# Fitting a nanobody to a bacterial dihydroorotate dehydrogenase

The surface this nanobody covers is built around a short helix, the loop that follows it and a neighbouring loop, with a second helix at the edge. It belongs to a bacterial dihydroorotate dehydrogenase, and the sequence shown may be a single domain of that protein.

Target sequence: MNDPHPLIYKILTPAQWQAFQNDGQFLGAPIDLADGFIHFSAEHQVEETVAKHFAGQGDLILAEVATDSLGEALRWEVSRGGDLFPHLYAPLALKAVVRHTVLPQLETGSHRFPVQW

Starting nanobody: QVQLQESGGGLVQAGGSLRLSCTTSGRTSSLIVMSWFRQAPGEEREFVGAIILSDDSTDYADSVKGRFTISRDNAKNTFYLQMNSLKTEDTAVYYCAARDRRNTLWGRENLYWGQGTQVTVSS

The two are predicted to dock like this:
């Protein structure tokens, strides 16, 4: 059993975040819908996720999600590279998001993470 | 209840281009995402890209970003995968898949799947 992760992280575009707020739930980004589960990052994984997959794509939203409300639908599964990643086999309720922040895109295409969040 | 039919596969030289088609039929009005996957011999089926039908937003695997583009023609109930700058590593059977809003079950096994079309990229 891996160490407990009380918080996990979702990267969203501003449009996805707005739709999520309007709907009260999030069914997934295109890759999430295609895979049939919502992809998240652990804290130690999130900066690499942004650098690898989201560079050059404009400002992003970082949503911090409490795992204690997700139940058995949250699974930690091996992904490319051999690490365990959190996957949610259910809709994400808006109330599970404990806070969010903007990750501004820098001129280099990378994103600025908050120093103290 | 939904049928998917891929076409357009074949043999192509490295550096070349190929466009795959996925024609949908049946009760398609509740589909929410169309996607492409591929499977090379001895490997697991891997995600290639997807398009959300409500807003045309797309997502692609890193290995194909900038080279592959998904588009659609709603009048023909057809989705396309335009593959450019093909590499020998792109050799695989390509599958289209669809997710229905009415299906509450999660996981890849609960998608509608086409039968696949072979793409072979020669050096």
């Amino acid at each position: 059993m891996n160490d407990p992760h009380p918080l996990i992280y979702k990267i969203l575009t501003p449009a996805q975040w707005q739709a999520f707020q309007n709907d009260g739930q999030f069914l997934g980004a295109p890759i999430d819908l295609a895979d049939g589960f919502i992809h998240f990052s652990a804290e130690h994984q999130v900066e690499e996720t942004v650098a690898k997959h989201f560079a050059g794509q404009g400002d992003l939203i970082l949503a911090e999600v409490a795992t204690d409300s997700l139940g058995e639908a949250l699974r930690w599964e091996v992904s490319r590279g051999g690490d365990l990643f959190p996957h949610l086999y259910a809709p994400l309720a808006l109330k599970a998001v404990v806070r969010h922040t903007v990750l501004p895109q820098l001129e280099t295409g990378s994103h600025r993470f908050p120093v103290q969040w | 209840q939904v049928q998917l039919q891929e076409s357009g596969g074949g043999l192509v030289q490295a550096g070349g281009s190929l466009r795959l088609s996925c024609t949908t039929s049946g009760r398609t009005s509740s589909l929410i995402v169309m996607s492409w996957f591929r499977q090379a011999p001895g490997e697991e089926r891997e995600f290639v890209g997807a398009i959300i039908l409500s807003d045309d937003s797309t997502d692609y695997a890193d290995s194909v970003k900038g080279r592959f583009t998904i588009s659609r023609d709603n009048a023909k109930n057809t989705f396309y995968l335009q593959m450019n700058s093909l590499k020998t590593e792109d050799t695989a059977v390509y599958y289209c898949a669809a997710r229905d809003r009415r299906n509450t079950l999660w996981g890849r096994e609960n998608l509608y799947w086409g039968q696949g079309t072979q793409v072979t990229v020669s050096s």

All structures and binding effects described here are computed predictions, not laboratory measurements. Residues are numbered sequentially along each chain, without an antibody numbering scheme, and the nanobody's variable loops are called CDR1, CDR2 and CDR3. Each mutant is made from, and compared with, the working design, meaning the best one so far.

## Asp59 to Ile

Problem: What happens when the binder's Asp59, in CDR2, becomes a hydrophobic Ile?

Solution: Predicted binding is far weaker. Asp59 rests against the target's Pro30 and Ile31 in the short helix, whereas the mutant cannot be placed reliably. Hydrophobic neighbours, it seems, do not always call for a hydrophobic partner.

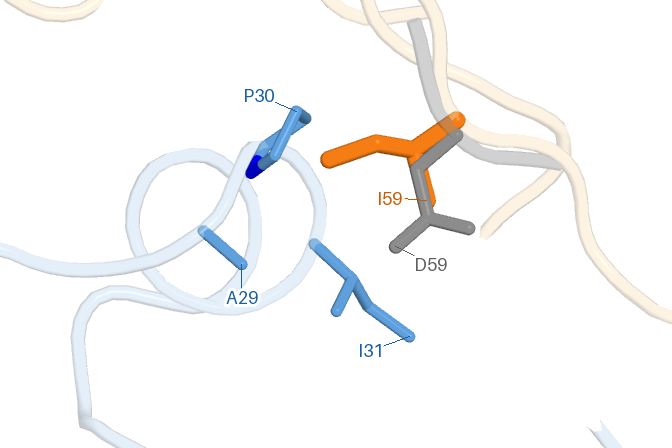
Asp59 to Ile laid onto the earlier pose, with the old side chain gray, the new one orange and target Ala29, Pro30 and Ile31 blue. Dashes in these pictures mark polar contacts in a single prediction; the description keeps to bonds found in a majority of the models.

## Ser57 to Phe

Problem: How does the binder fare with Phe replacing Ser57 in CDR2?

Solution: It underperforms in silico. Ser57 only grazes the target's Pro30, and Phe packs against it. However, binder Ile52 loses target Leu33, binder Asp59 loses target Ile31, and binder Lys65 loses its hydrogen bond to the backbone of target His53. The ring may gain its contact by nudging the binder out of position.

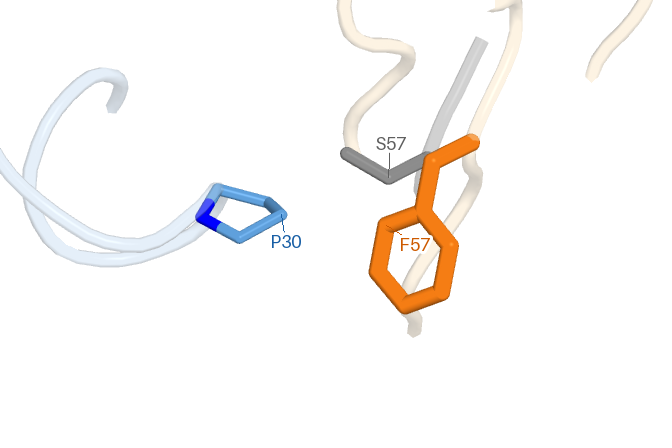
Ser57 to Phe beside target Pro30.

## Arg99 to Ile

Problem: What follows if Arg99, in the binder's CDR3, becomes Ile?

Solution: A large predicted loss follows. Arg99 lies against the target's Leu33, and with Ile there is no dependable model of the complex. A shorter, branched side chain may lack the reach or the polar tip this position needs.

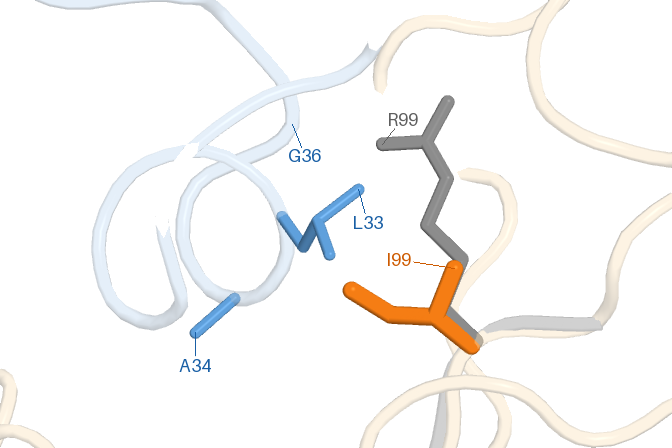
Arg99 to Ile laid onto the earlier pose, with target Leu33, Ala34 and Gly36.

## Leu111 to Tyr

Problem: Suppose the binder's Leu111, in CDR3, becomes Tyr. What would you expect?

Solution: The mutant underperforms by a wide margin in silico. Leu111 merely brushes the target's Leu33 and Ala34, yet Tyr leaves the binder's placement uncertain. Such light contacts do not explain the size of the effect.

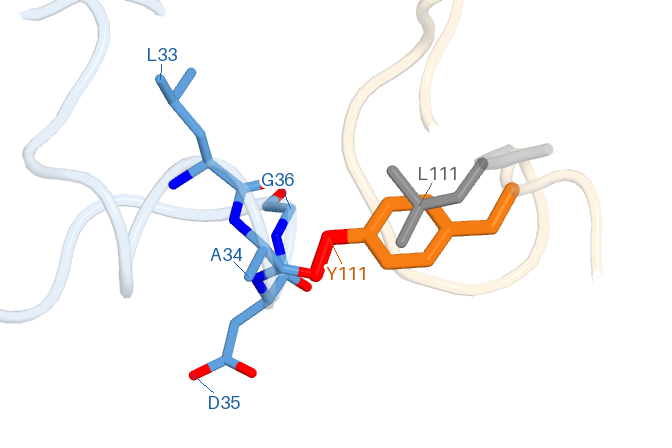
Leu111 to Tyr near target Leu33, Ala34, Asp35 and Gly36.

## Arg99 to Trp

Problem: What does an aromatic Trp do in place of the binder's Arg99?

Solution: It makes predicted binding much weaker. Arginine's contact with target Leu33 gives way to a complex that cannot be modelled with confidence. Trp is large too, but its rigid rings are probably a poor substitute for a flexible, charged chain.

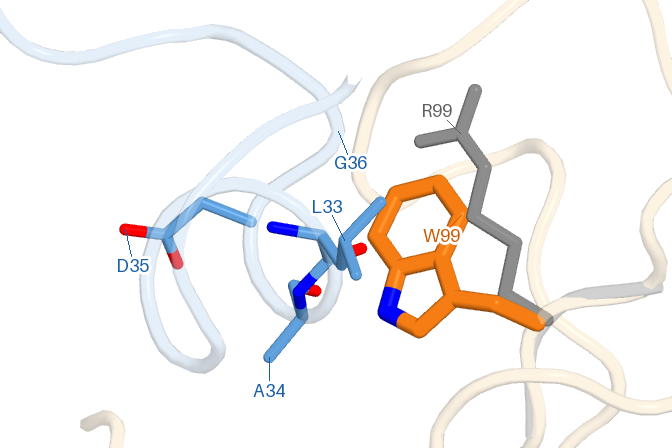
Arg99 to Trp overlaid on the earlier pose, with target Leu33, Ala34, Asp35 and Gly36.

## Val33 to Trp

Problem: In CDR1, how does enlarging the binder's Val33 to Trp turn out?

Solution: The predicted loss is large. Val33 makes a compact hydrophobic contact with the target's Leu33, while the mutant finds no convincing position. There may be too little room against the helix for so much bulk.

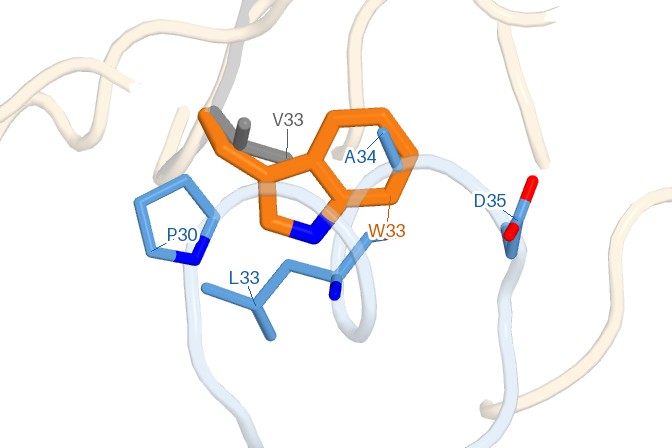
Val33 to Trp laid onto the earlier pose, with target Pro30, Leu33, Ala34 and Asp35.

## Leu111 to Ile

Problem: What if the binder's Leu111 becomes its isomer, Ile?

Solution: Predicted binding is far weaker. Leucine only skims target Leu33 and Ala34, and the mutant has no trustworthy placement. Since Tyr also does badly, leucine's particular shape may support CDR3, though the contacts cannot establish that.

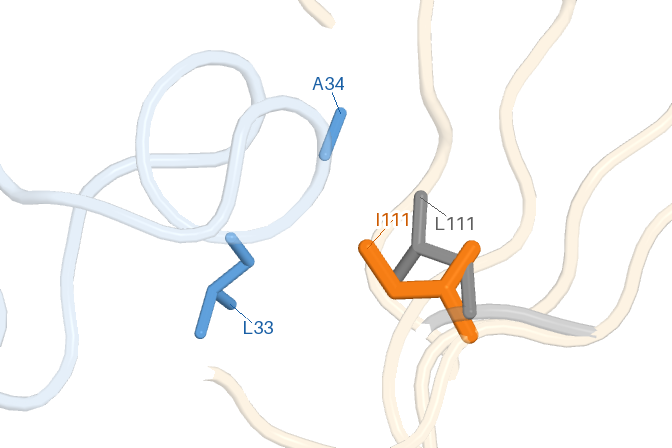
Leu111 to Ile overlaid on the earlier pose, with target Leu33 and Ala34.

## Arg99 to Asp

Problem: How does reversing a charge, with binder Arg99 to Asp, affect the design?

Solution: It underperforms heavily in silico. No reliable complex emerges to show what replaces the contact with target Leu33. Asp is polar but short and negative, so, taken with Ile and Trp, it suggests a need for arginine's length, positive tip or both.

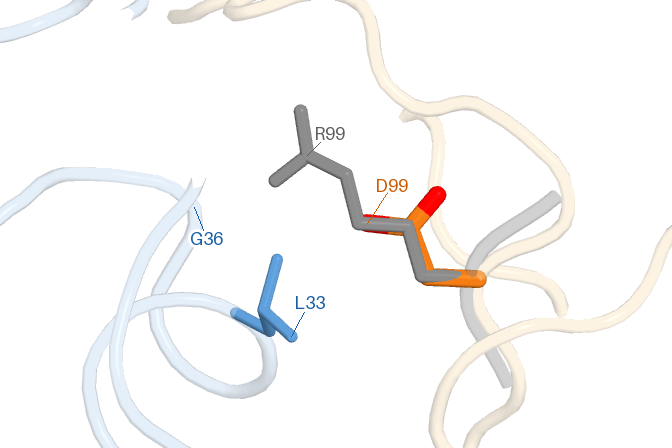
Arg99 to Asp laid onto the earlier pose, with target Leu33 and Gly36.

## Ala50 to Ile

Problem: What comes of changing the binder's Ala50, in CDR2, to Ile?

Solution: The result is a predicted loss. Ala50 touches target Pro30, and Ile reaches target Ala34 as well. Yet the binder gives up the same contacts with target Leu33, Ile31 and His53 as it does with Phe57. Added bulk probably props the surfaces apart.

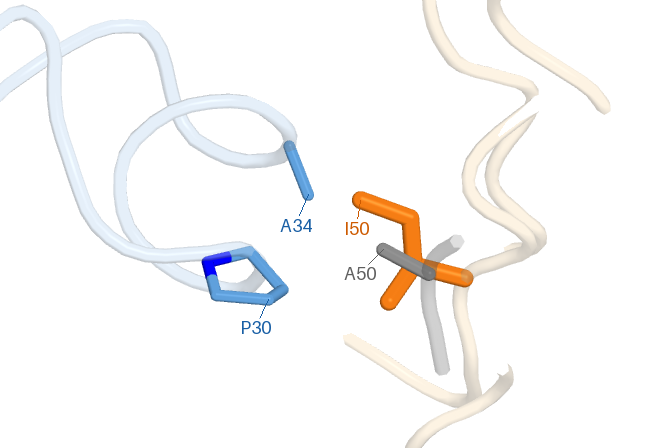
Ala50 to Ile beside target Pro30 and Ala34.

## Gly107 to Asp

Problem: What happens when Gly107, in the binder's CDR3, becomes Asp?

Solution: The mutant outperforms the working design in silico. Both residues form a backbone-to-backbone hydrogen bond with target Gly36, so the differences lie nearby. Binder Arg99 gains a hydrogen bond to the backbone of target Ala34. Binder Arg108 now packs against target Phe37, giving up its packing and backbone hydrogen bond with target Asp35, and binder Trp106 leaves target Gly36.

Asp is less flexible than Gly and may settle the loop into a more suitable shape. Asp107 is carried forward in the working design.

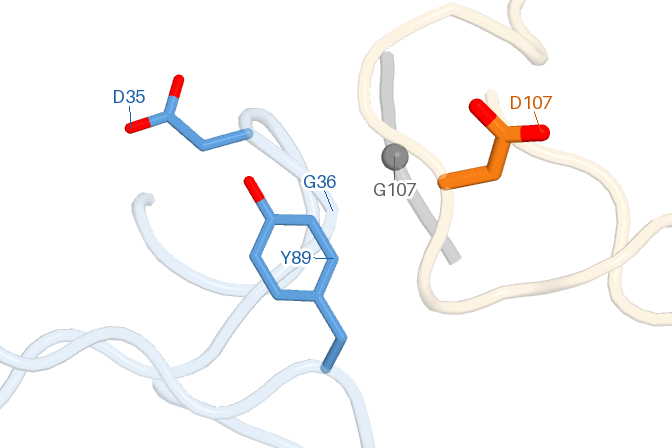
Gly107 to Asp with target Asp35, Gly36 and Tyr89.

## Asp59 to Trp

Problem: With Asp107 in place, how does binder Asp59 to Trp fare?

Solution: It brings a large predicted loss. In the working design, Asp59 sits against target Pro30 and Ile31 and also hydrogen bonds to the Ile31 backbone. The mutant cannot be docked convincingly. Aspartate suits the exposed backbone NH groups at the start of a helix, a role Trp is unlikely to fill.

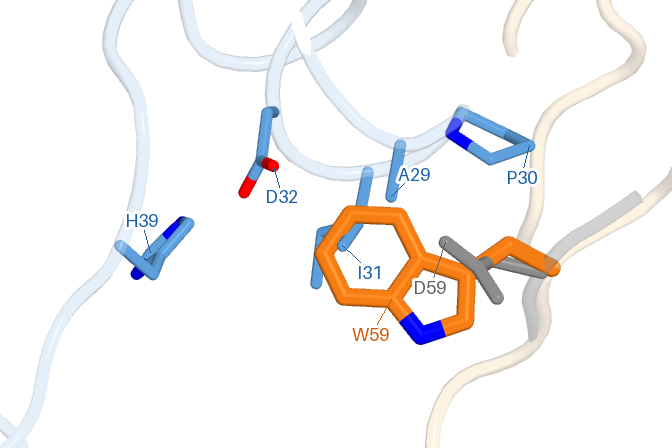
Asp59 to Trp laid onto the earlier pose, with target Ala29, Pro30, Ile31, Asp32 and His39.

## Asp59 to Ile alongside Asp107

Problem: What does Asp59 to Ile do now that the binder carries Asp107?

Solution: Predicted binding is again far weaker, and the complex is again uncertain. An Ile side chain might pack against target Pro30 and Ile31, but it cannot accept aspartate's hydrogen bond from the backbone.

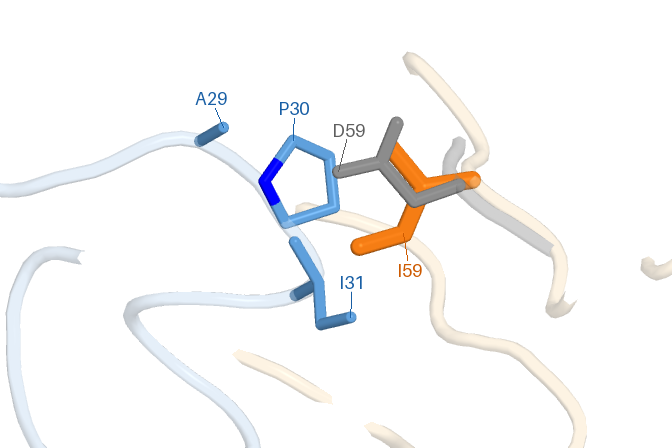
Asp59 to Ile overlaid on the earlier pose, with target Ala29, Pro30 and Ile31.

## Arg99 to Leu

Problem: Where does Leu in place of binder Arg99 leave the design?

Solution: It underperforms greatly in silico. Arg99 now hydrogen bonds to the backbone of target Leu33 and Ala34, while the mutant has no settled position. Arginine probably caps the carbonyl oxygens at the end of the helix, a job for which Leu, Ile, Trp and Asp are all poorly built.

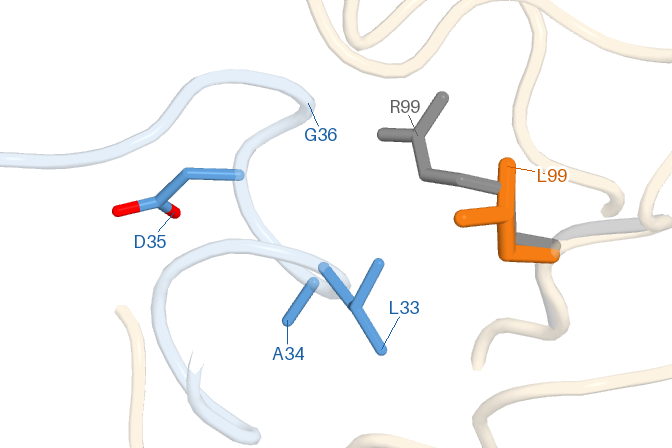
Arg99 to Leu laid onto the earlier pose, with target Leu33, Ala34, Asp35 and Gly36.

## Asp107 to Pro

Problem: What is the effect of stiffening the binder's CDR3 with Asp107 to Pro?

Solution: The effect is a large predicted loss, with no credible arrangement of the complex. Asp107, like Gly before it, pairs its backbone with that of target Gly36. Proline has no backbone NH and restricts the loop's shape, either of which could break that pairing.

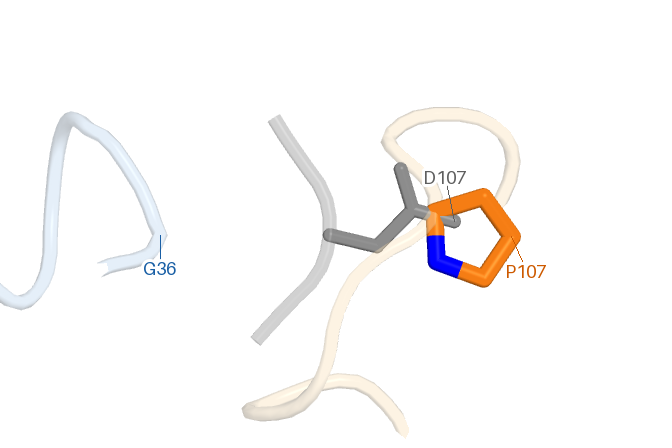
Asp107 to Pro beside target Gly36.

## Trp106 to Leu

Problem: How does the binder respond when Trp106, in CDR3, becomes Leu?

Solution: Its predicted binding is weaker. Trp106 spreads across the target's loop residues Leu27, Tyr89, Ala90 and Pro91, whereas Leu meets only Gly36 and Ala90. Binder Arg108 also trades target Phe37 for packing and a salt bridge with target Asp35. A flat aromatic ring seems to cover this patch better.

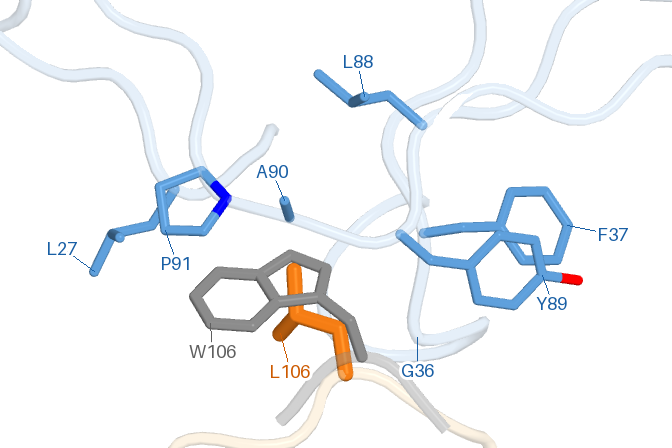
Trp106 to Leu among target Leu27, Gly36, Phe37, Leu88, Tyr89, Ala90 and Pro91.

## Asp59 to Phe

Problem: What would you predict for Phe in place of the binder's Asp59?

Solution: The mutant underperforms severely in silico and cannot be positioned with any certainty. Like Ile and Trp, Phe offers target Pro30 and Ile31 a hydrophobic surface but removes the carboxylate that bonds to the Ile31 backbone, which is the likely common cause.

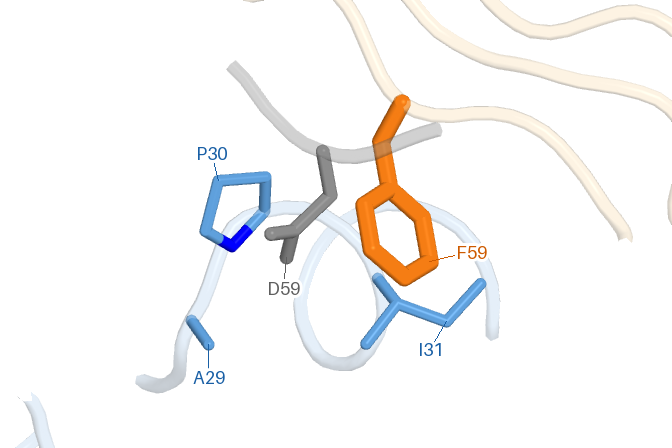
Asp59 to Phe with target Ala29, Pro30 and Ile31.

## Ser35 to Tyr

Problem: What happens if Ser35, in the binder's CDR1, becomes Tyr?

Solution: Predicted binding becomes much weaker. Ser35 just reaches target Ala34, and the mutant yields no reliable complex. Light contact need not mean spare room, and the ring may collide with the helix.

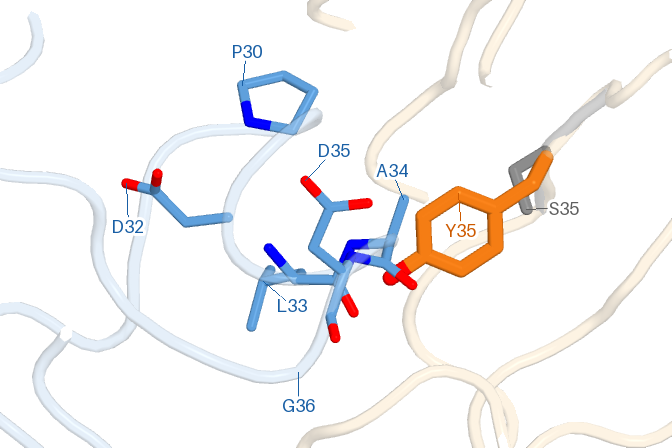
Ser35 to Tyr laid onto the earlier pose, with target Pro30, Asp32, Leu33, Ala34, Asp35 and Gly36.

## Leu105 to Arg

Problem: How does a charged Arg compare with the binder's Leu105 in CDR3?

Solution: Predicted binding is essentially unchanged. Leu105 hardly meets target Gly36, and Arg makes no lasting contact, so this side chain probably faces solvent. Elsewhere, binder Phe37 gains packing with target Ala34, binder Trp106 with target Gly36, and binder Arg108 regains its backbone bond to target Asp35. In exchange, Arg108 leaves target Phe37 and binder Arg99 loses its bond to target Ala34. The working design keeps Leu105.

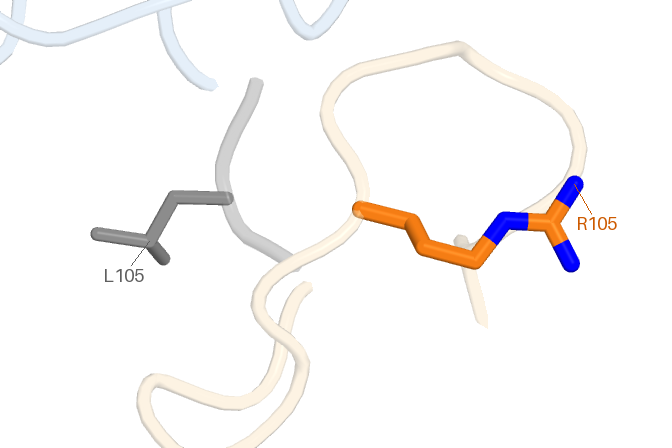
Leu105 to Arg, with the old binder laid onto the new pose and no target residue close enough to draw.

## Trp106 to Tyr

Problem: What results from exchanging the binder's Trp106 for Tyr?

Solution: The result is a large predicted gain. Tyr keeps the packing against target Tyr89, Ala90 and Pro91, and replaces packing against target Leu27 with a hydrogen bond to its backbone. Binder Ile32 also gains contact with target Leu33, and binder Phe37 with target Ala34.

Tyr appears to preserve the aromatic face that Leu lacks while adding a well-placed hydroxyl, and its smaller ring may let the binder sit closer. This mutant becomes the working design.

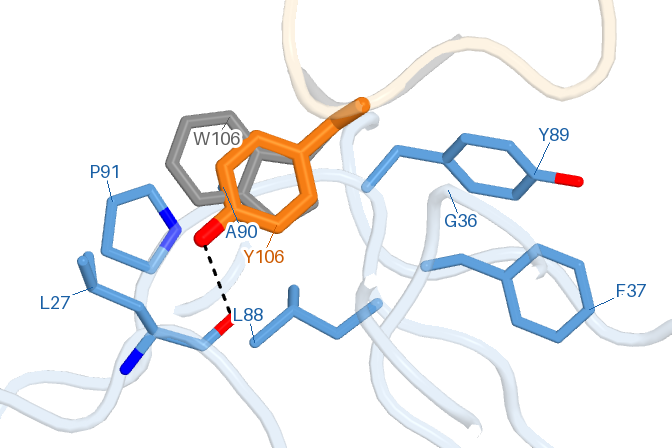
Trp106 to Tyr among target Leu27, Gly36, Phe37, Leu88, Tyr89, Ala90 and Pro91.

## The resulting design

The best design of the series carries the mutations Gly107 to Asp and Trp106 to Tyr. It far outperforms the start in silico, and its interface is modelled with confidence.

Final nanobody: QVQLQESGGGLVQAGGSLRLSCTTSGRTSSLIVMSWFRQAPGEEREFVGAIILSDDSTDYADSVKGRFTISRDNAKNTFYLQMNSLKTEDTAVYYCAARDRRNTLYDRENLYWGQGTQVTVSS

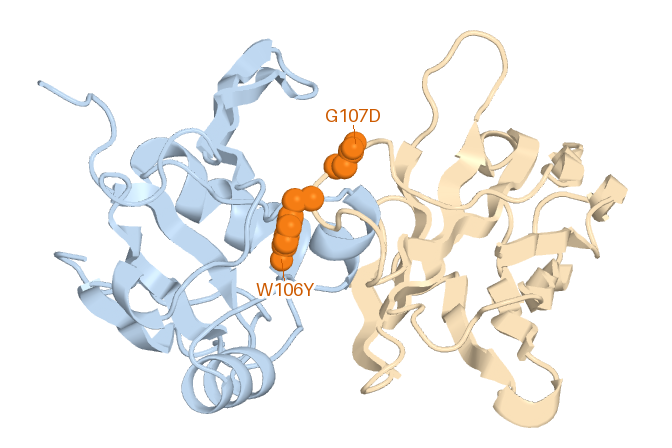
The whole final complex, with the target pale blue, the binder pale orange and the changed side chains, Tyr106 and Asp107, as orange spheres.

## What this target wants from a binder

The predictions favor a binder that hydrogen bonds to the target's exposed backbone. Binder Asp59 engages Ile31 near one end of the target's short helix, and binder Arg99 engages Leu33 and Ala34 toward the other. Neither tolerates any replacement tried. At binder position 106, an aromatic ring with a hydroxyl does best, covering target Tyr89 through Pro91 and bonding to target Leu27. Position 107 needs a backbone able to pair with target Gly36, with Asp preferred to Gly.

Around these bonds, the binder's Ile32, Val33, Phe37, Phe47, Ala50 and Ile52 form a hydrophobic bed for the helix. At the rim, binder Glu46 and Arg108 make salt bridges with target Arg80 and Glu77 respectively, and binder Asp62 and Lys65 hydrogen bond to target His53, although no mutant tests these pairs directly.

The predictions argue against extra bulk at binder positions 33, 35, 50 and 57, against Leu at 106 and Pro at 107, and against Tyr or Ile at 111. Above all, they favor keeping a polar side chain that meets the target's backbone, even when its neighbours are hydrophobic.